# Interface mutations in a minibinder against a *Mycobacterium bovis* carboxyltransferase domain

## The starting design

The starting design was a 68-residue minibinder directed at the N-terminal CoA carboxyltransferase domain of the probable biotin-dependent acyl-coenzyme A carboxylase beta3 subunit from *Mycobacterium bovis*. All structures and effects on binding described here were predicted by computation, and none was measured.

Target sequence: MSRITTDQLRHAVLDRGSFVSWDSEPLAVPVADSYARELAAARAATGADESVQTGEGRVFGRRVAVVACEFDFLGGSIGVAAAERITAAVERATAERLPLLASPSSGGTRMQEGTVAFLQMVKIAAAIQLHNQARLPYLVYLRHPTTGGVFASWGSLGHLTVAEPGALIGFLGPRVYELLYGDPFPSGVQTAENLRRHGIIDGVVALDRLRPMLDRALTVLIDAPEPLPAPQTPAP

Starting binder sequence: MKGLTREEKKFNALLLTVVIELGANGASSEEINEVIEAFEEMIKKSGLRMVDPEKVTVKELVDYYYYS

Predicted structure:
């Protein structure tokens, strides 16, 4: 299955020419030489400086903050520098009162940085909770693959969460599941379609249908009278 | 996770996922407790109920995400 790049995502979703990057130099993290070489190789191979890009653009003229993973950068893994970039973008979206679109594509936590990287998922989730408490839309488009703490955290906290058709999506990566149980997950369980069937996500949407879906979602979430039963809060 | 609101379920599922992944990758009890403490602080600030991570099984989490 081909992966959707951040460039393809922005082209499909944002008004032409509207994207403005919010990214600055990634936070420097002290690293072992082998990890420094992996970072350099990933930068050379992808042209990206980290596993996530942030910024803003417009969707039919409406300003939207954007956070999107680069899976080809170390499996889209989230370490301290990537998490700081994500957190800063969420905080800026909240401060500027912008709706936020997050589009993960990630194997999860960047294991090369050890346990400190896991704490970053809590930090990101906390920032998103403050954005939601400010009553600002948070929309998620899950791209193949999105697993682990990324799915469990900022990848699943959306007011509206939709996914690419056929995408591998799950709270545990397939490797971790096999380590715990000795068997692979049954086929079809960790898929966008199954998660939609069980109500964990709200829909399965091809990339070429995403822009009009976002327009409708933002119209409802921003312009609708309160209180609406929001797609992210179904009755118990 | 029975009896939790949808928001409570999402945040507790995050905690449990991170704890499981830490354990699977060889994290010490002290490292895992550090994560739990950070999450407790976030939960306290948000007014959400937190489950005891030792009392929720991986099966319950699998059922929540894939079979509920």
């Amino acid at each position: 299955m081909s992966r959707i790049t951040t460039d393809q995502l922005r082209h499909a979703v944002l008004d032409r020419g509207s994207f403005v990057s919010w990214d600055s130099e990634p936070l420097a993290v002290p690293v072992a030489d082998s990890y420094a070489r992996e970072l350099a190789a990933a930068r050379a191979a992808t042209g990206a400086d980290e596993s996530v890009q942030t910024g803003e653009g417009r969707v039919f003229g409406r300003r939207v903050a954007v956070v999107a993973c680069e899976f080809d950068f170390l499996g889209g893994s989230i370490g301290v520098a990537a998490a700081e970039r994500i957190t800063a973008a969420v905080e800026r979206a909240t401060a500027e009162r912008l709706p936020l679109l997050a589009s993960p594509s990630s194997g999860g936590t960047r294991m090369q940085e050890g346990t400190v990287a896991f704490l970053q998922m809590v930090k990101i989730a906390a920032a998103i909770q403050l954005h939601n408490q400010a009553r600002l839309p948070y929309l998620v488009y899950l791209r193949h693959p999105t697993t682990g703490g990324v799915f469990a955290s900022w990848g699943s906290l959306g007011h509206l969460t939709v996914a690419e058709p056929g995408a591998l999506i799950g709270f545990l990566g397939p490797r971790v599941y096999e380590l715990l149980y000795g068997d692979p997950f049954p086929s079809g369980v960790q898929t966008a379609e199954n998660l939609r069937r069980h109500g964990i996500i709200d829909g399965v949407v091809a990339l070429d249908r995403l822009r009009p879906m976002l327009d409708r979602a933002l119209t409802v979430l921003i312009d609708a009278p309160e209180p609406l039963p929001a797609p992210q809060t179904p009755a118990p | 996770m029975k009896g939790l609101t949808r928001e409570e379920k999402k945040f507790n599922a995050l905690l449990l996922t991170v704890v499981i992944e830490l354990g699977a990758n060889g994290a010490s009890s002290e490292e895992i407790n550090e994560v739990i403490e950070a999450f407790e602080e976030m939960i306290k600030k948000s007014g959400l109920r937190m489950v005891d991570p030792e009392k929720v099984t991986v099966k319950e989490l699998v059922d929540y995400y894939y079979y509920s």

Three binder helices lay against a largely hydrophobic surface. Helix 1 ran across target Phe118, Ala152, Ser153 and Leu157, with hydrogen bonds from binder Glu7 to target Gln129 and from binder Lys10 to the backbone of target Ser156. Helix 2 followed the target from Thr115 to Gln129. Helix 3 covered the loop around target Phe171, where binder Tyr66 made both nonpolar contacts and hydrogen bonds. Each mutant was built on, and compared with, the current lead, initially this design.

## Helix 1 and its neighbouring surfaces

The double mutant N25L/V35Y was predicted to leave affinity essentially unchanged. Binder Leu25 kept the asparagine's contact with target Met111 and added Phe118, while binder Tyr35 extended from target Leu119 to Val122. Binder Phe39 lost its own contact with Val122, so some of the new packing may simply have replaced the old. Neither mutation was retained.

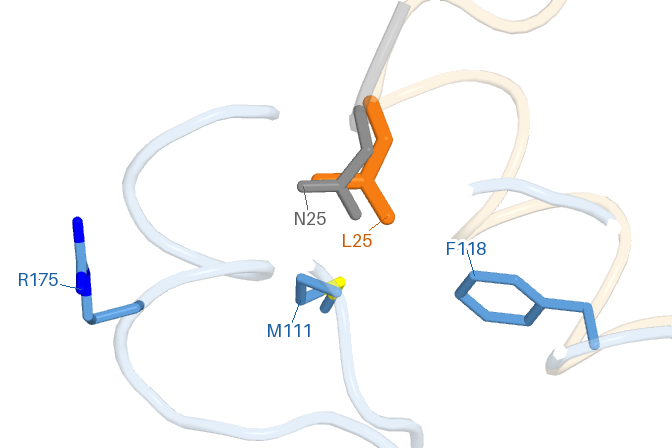
N25L beside target Met111, Phe118 and Arg175, with the old side chain in gray, the new one in orange and target residues in blue. In every panel, a dashed line is a polar contact in that particular model; the text counts only contacts that most of the models share.

Combining F11E with Y64F had little effect on the predicted stability of the complex. Binder Phe11 had rested against target Ala125, Gln129 and Leu157, whereas glutamate found no consistent partner. At binder position 64, phenylalanine met target Ile200 as tyrosine had. New hydrogen bonds from binder Arg6 to the target backbone at His198 and Gly199 may have offset the lost ring. The starting design remained the current lead.

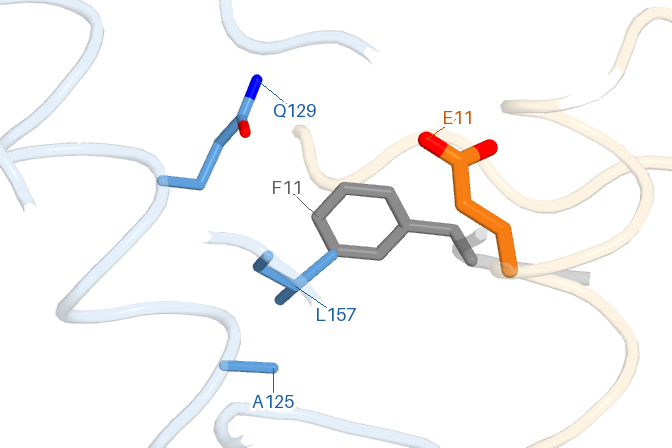
F11E with target Ala125, Gln129 and Leu157.

Together, F11K and T17E were predicted to destabilize the complex severely, and both were discarded. The mutant could not be placed reliably on the target, so its contacts could not be read. Binder Thr17 had lain against target Ala152 and Phe171, where a longer, charged side chain would plausibly be costly to bury, but its effect could not be separated from that of the lysine.

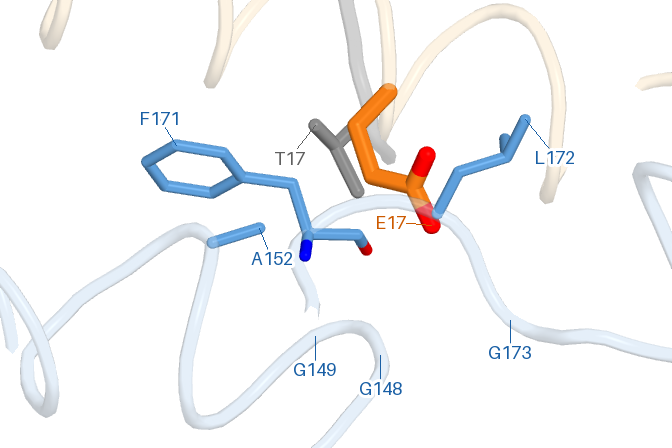
T17E among target Gly148, Gly149, Ala152, Phe171 and Leu172.

The R6Y/V18L mutant was expected to enhance affinity greatly. Binder position 6 exchanged a contact with target Thr233 for one with Gln232, and position 18 shifted from target Phe118 to Met121. Leucine reaches farther than valine and is better suited to a helix, either of which might have helped, although this pair alone could not show which mutation mattered. The mutant became the current lead.

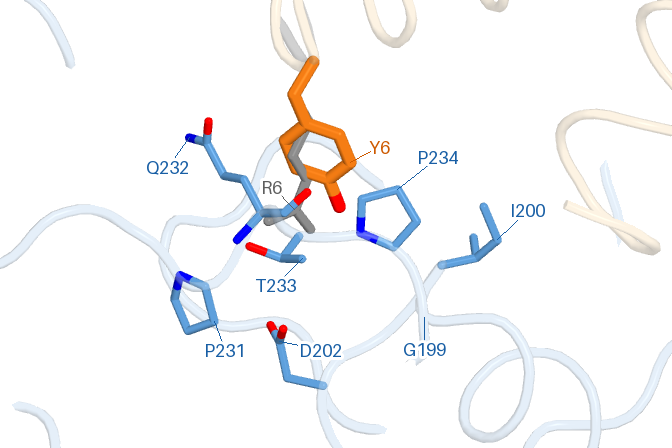
R6Y near target Asp202, Pro231, Gln232, Thr233 and Pro234.

## Helix 2 opposite target Gln129

S46Y made no appreciable difference to predicted affinity. Binder Ser46 had only grazed target Gln129 and Gln133. Tyrosine settled against Gln129, but the hydrogen bond from binder Glu7 to that residue disappeared, possibly cancelling any benefit. The mutation was not kept.

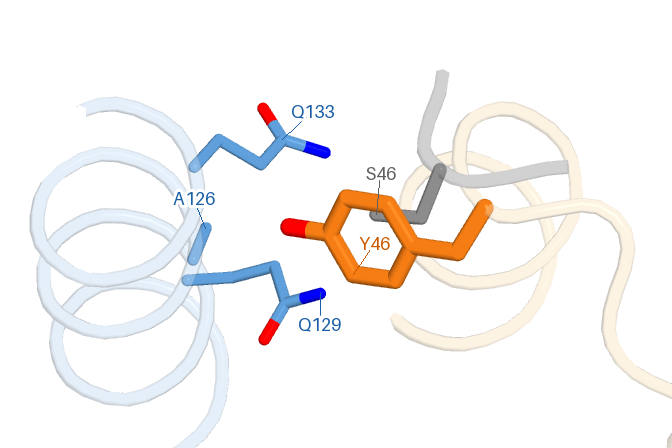
S46Y facing target Ala126, Gln129 and Gln133.

At the same position, S46F was predicted to stabilize the complex. The phenyl ring lay across target Ala126, Gln129, Leu130 and Gln133, covering a helical face that serine had hardly reached. Because tyrosine had brought no gain, aromatic bulk alone seemed insufficient; the ring without a hydroxyl may have fitted more readily against the alanine and leucine. S46F was carried forward.

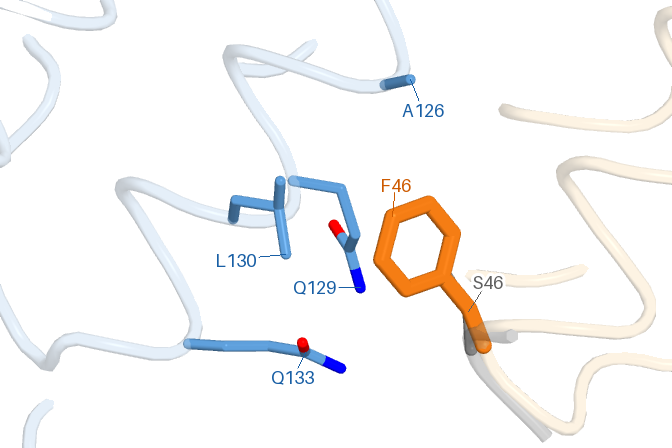
S46F facing target Ala126, Gln129, Leu130 and Gln133.

## The two ends of helix 1

I20F was expected to enhance affinity and joined the current lead. Binder Ile20 had touched target Leu172, whereas phenylalanine reached Leu180. Contacts also appeared between binder Ala24 and target Leu180, binder Lys59 and target Tyr181, and binder Leu61 and target Leu172. The larger ring probably helped helices 1 and 3 cover this hydrophobic patch together.

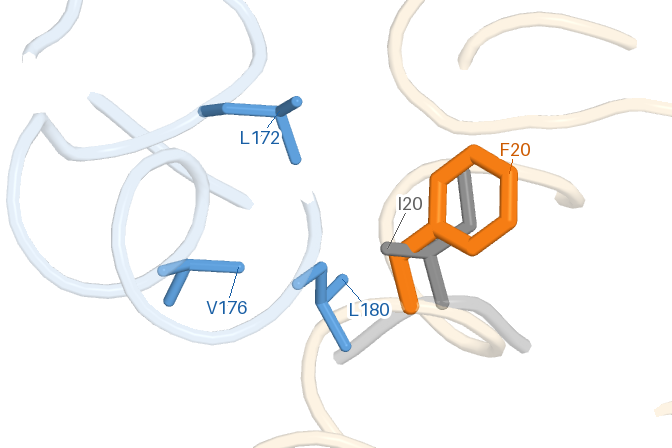
I20F alongside target Leu172, Val176 and Leu180.

The reversion Y6R left the predicted stability of the complex about where it was. Binder Tyr6 had run along the target from Pro231 to Pro234, while arginine merely brushed target Asp202. Since those contacts proved dispensable, V18L was the likelier source of the earlier large gain, although the comparison was made in a later background. The current lead kept Tyr6.

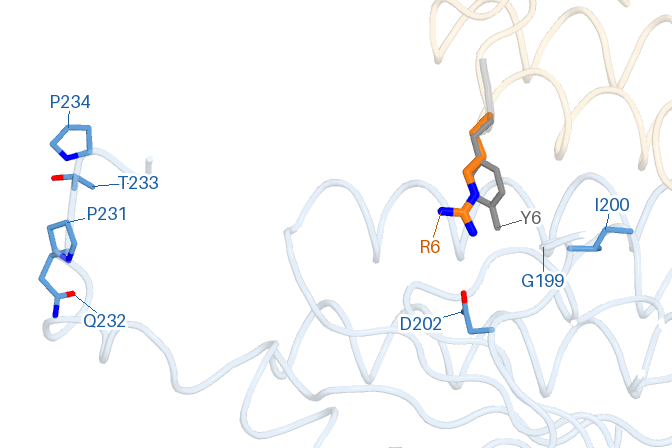
Y6R near target Asp202 and the segment from Pro231 to Pro234.

## The surface from target Phe118 to Phe171

A reduction in affinity was expected for Y65I. Isoleucine preserved the contact that binder Tyr65 had made with target Phe171 and added Ile200, so the local contacts did not explain the loss. A β-branched side chain may have suited helix 3 less well, or matched the target ring less closely than an aromatic one. Tyrosine was retained.

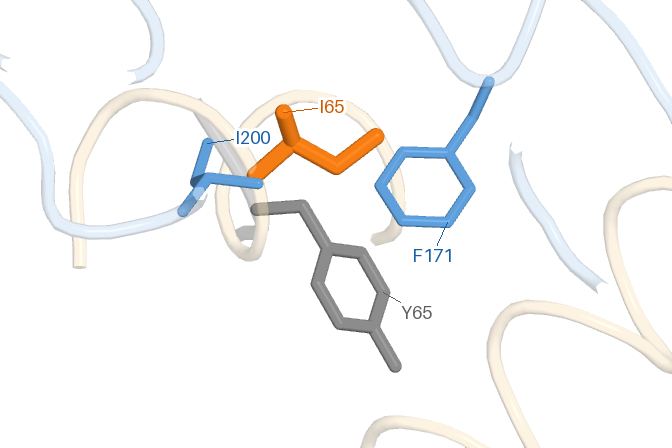
Y65I beside target Phe171 and Ile200.

L14A was predicted to destabilize the complex. Binder Leu14 had spanned target Ala152 and Ser153, and alanine reached only the serine. Shortening this central side chain probably left poorly filled space, for which new hydrogen bonds to the target backbone elsewhere did not appear to compensate. The current lead was unchanged.

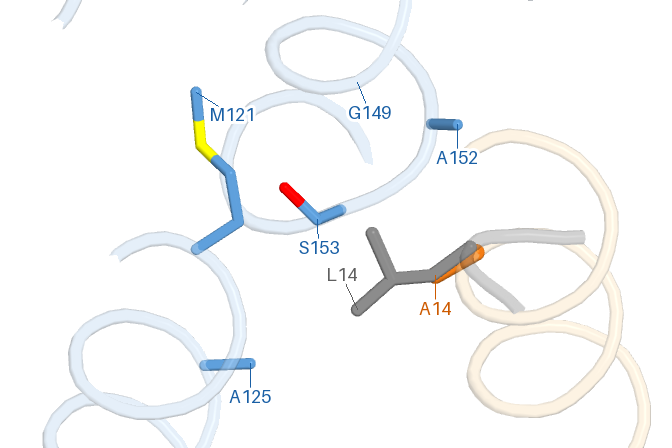
L14A among target Met121, Ala125, Gly149, Ala152 and Ser153.

The charge reversal E21K was expected to reduce affinity and was set aside. Binder Glu21 had contacted target Phe118 and Val176, but lysine kept only Phe118. In some other models, including the starting design, the glutamate also formed a hydrogen bond to the backbone of target Gly149. This suggested a site suited to a hydrogen-bond acceptor, a role that the lysine side chain cannot fill.

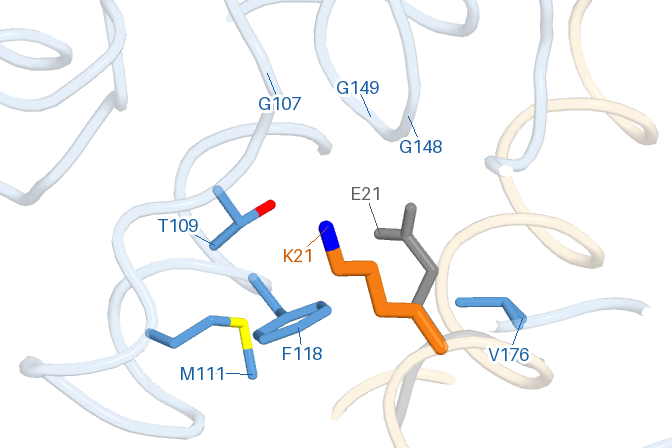
E21K with target Met111, Phe118, Gly148, Gly149 and Val176.

With L61F, the complex was predicted to be more stable. Binder Leu61 had met only target Leu172, whereas phenylalanine engaged both Phe171 and Leu172. Binder Phe20 also gained contact with that leucine, consistent with a more continuous hydrophobic cluster around the target loop. This mutant became the current lead.

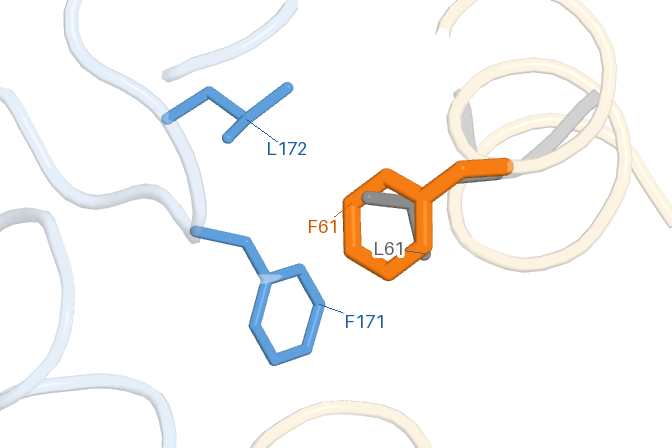
L61F next to target Phe171 and Leu172.

## The helical face around target Met121 and Val122

M42L was expected neither to enhance nor to reduce affinity. Like binder Met42, leucine lay against target Val122 and Ala126, suggesting that either nonpolar side chain covered the site adequately. New hydrogen bonds from binder Tyr6 to the target backbone at Pro231 and Gln232 brought no evident advantage. Methionine stayed in place.

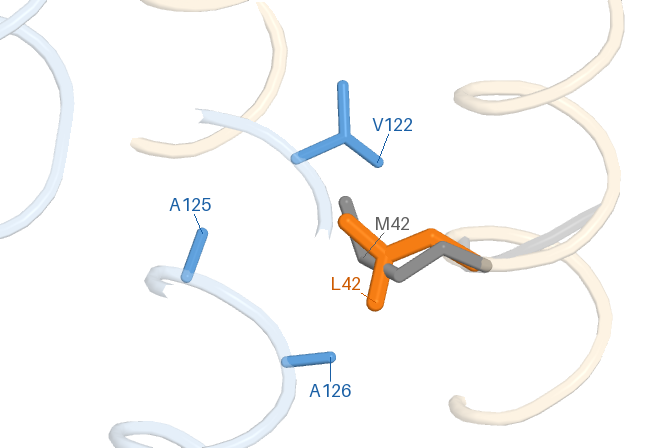
M42L opposite target Val122, Ala125 and Ala126.

L14A, repeated in the background containing Phe61, was again predicted to destabilize the complex. Here binder Leu14 had contacted target Met121, Ala152 and Ser153, and alanine lost the methionine. The lost partner differed between the two backgrounds, but both results pointed to a need for leucine's reach. The mutation was not adopted.

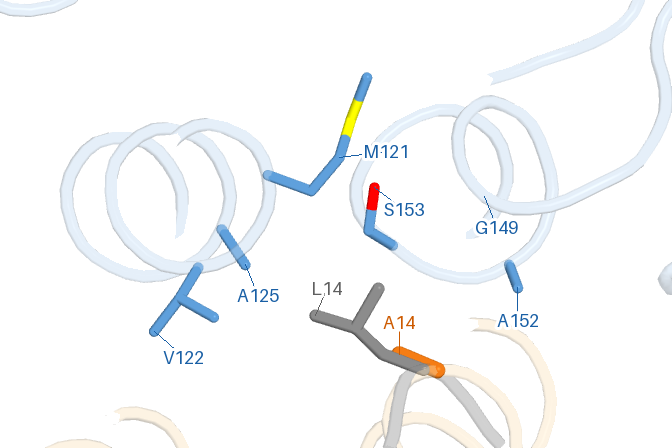
L14A with target Met121, Val122, Ala125, Ala152 and Ser153.

## The complete interface

The best design of the series carried R6Y, V18L, I20F, S46F and L61F. It was expected to have much higher affinity than the starting design, and its interface was modelled with confidence.

Final binder sequence: MKGLTYEEKKFNALLLTLVFELGANGASSEEINEVIEAFEEMIKKFGLRMVDPEKVTVKEFVDYYYYS

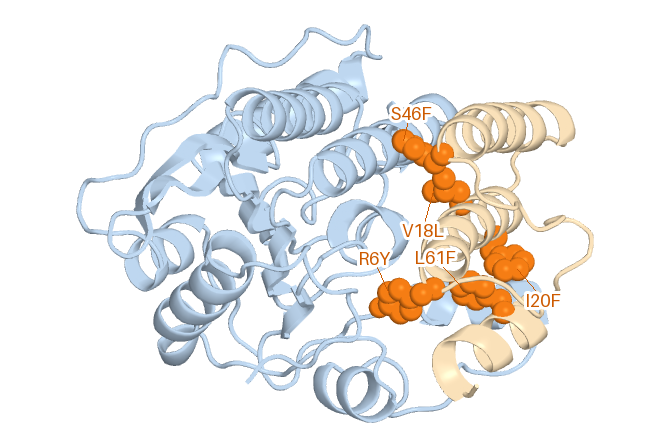
The whole final complex, with the target in pale blue, the binder in pale orange and side chains that differ from the start as orange spheres.

Overall, the predictions favored nonpolar side chains long enough to cover the target's hydrophobic surfaces. In the middle of helix 1, this meant leucine at binder position 14, against target Met121, Ala152 and Ser153, and probably at position 18, against target Phe118 and Met121. Phenylalanine was favored at binder positions 20 and 61, which together covered target Phe171, Leu172 and Leu180, and at position 46, opposite target Ala126 and Leu130. Tyrosine was preferred to isoleucine at binder position 65, and glutamate to lysine at position 21. Binder Glu7, Lys10 and Tyr66 supplied hydrogen bonds in the final model, although none was tested by mutation.

The predictions argued against shortening binder Leu14, reversing the charge of Glu21, replacing Tyr65 with isoleucine, or combining F11K with T17E. Binder positions 6 and 42 tolerated the alternatives tried, and added bulk at positions 25 and 35 together gave no predicted benefit. The favored binder placed its larger hydrophobic side chains where they could reach target Met121, the face around Leu130, and the patch formed by Phe171, Leu172 and Leu180.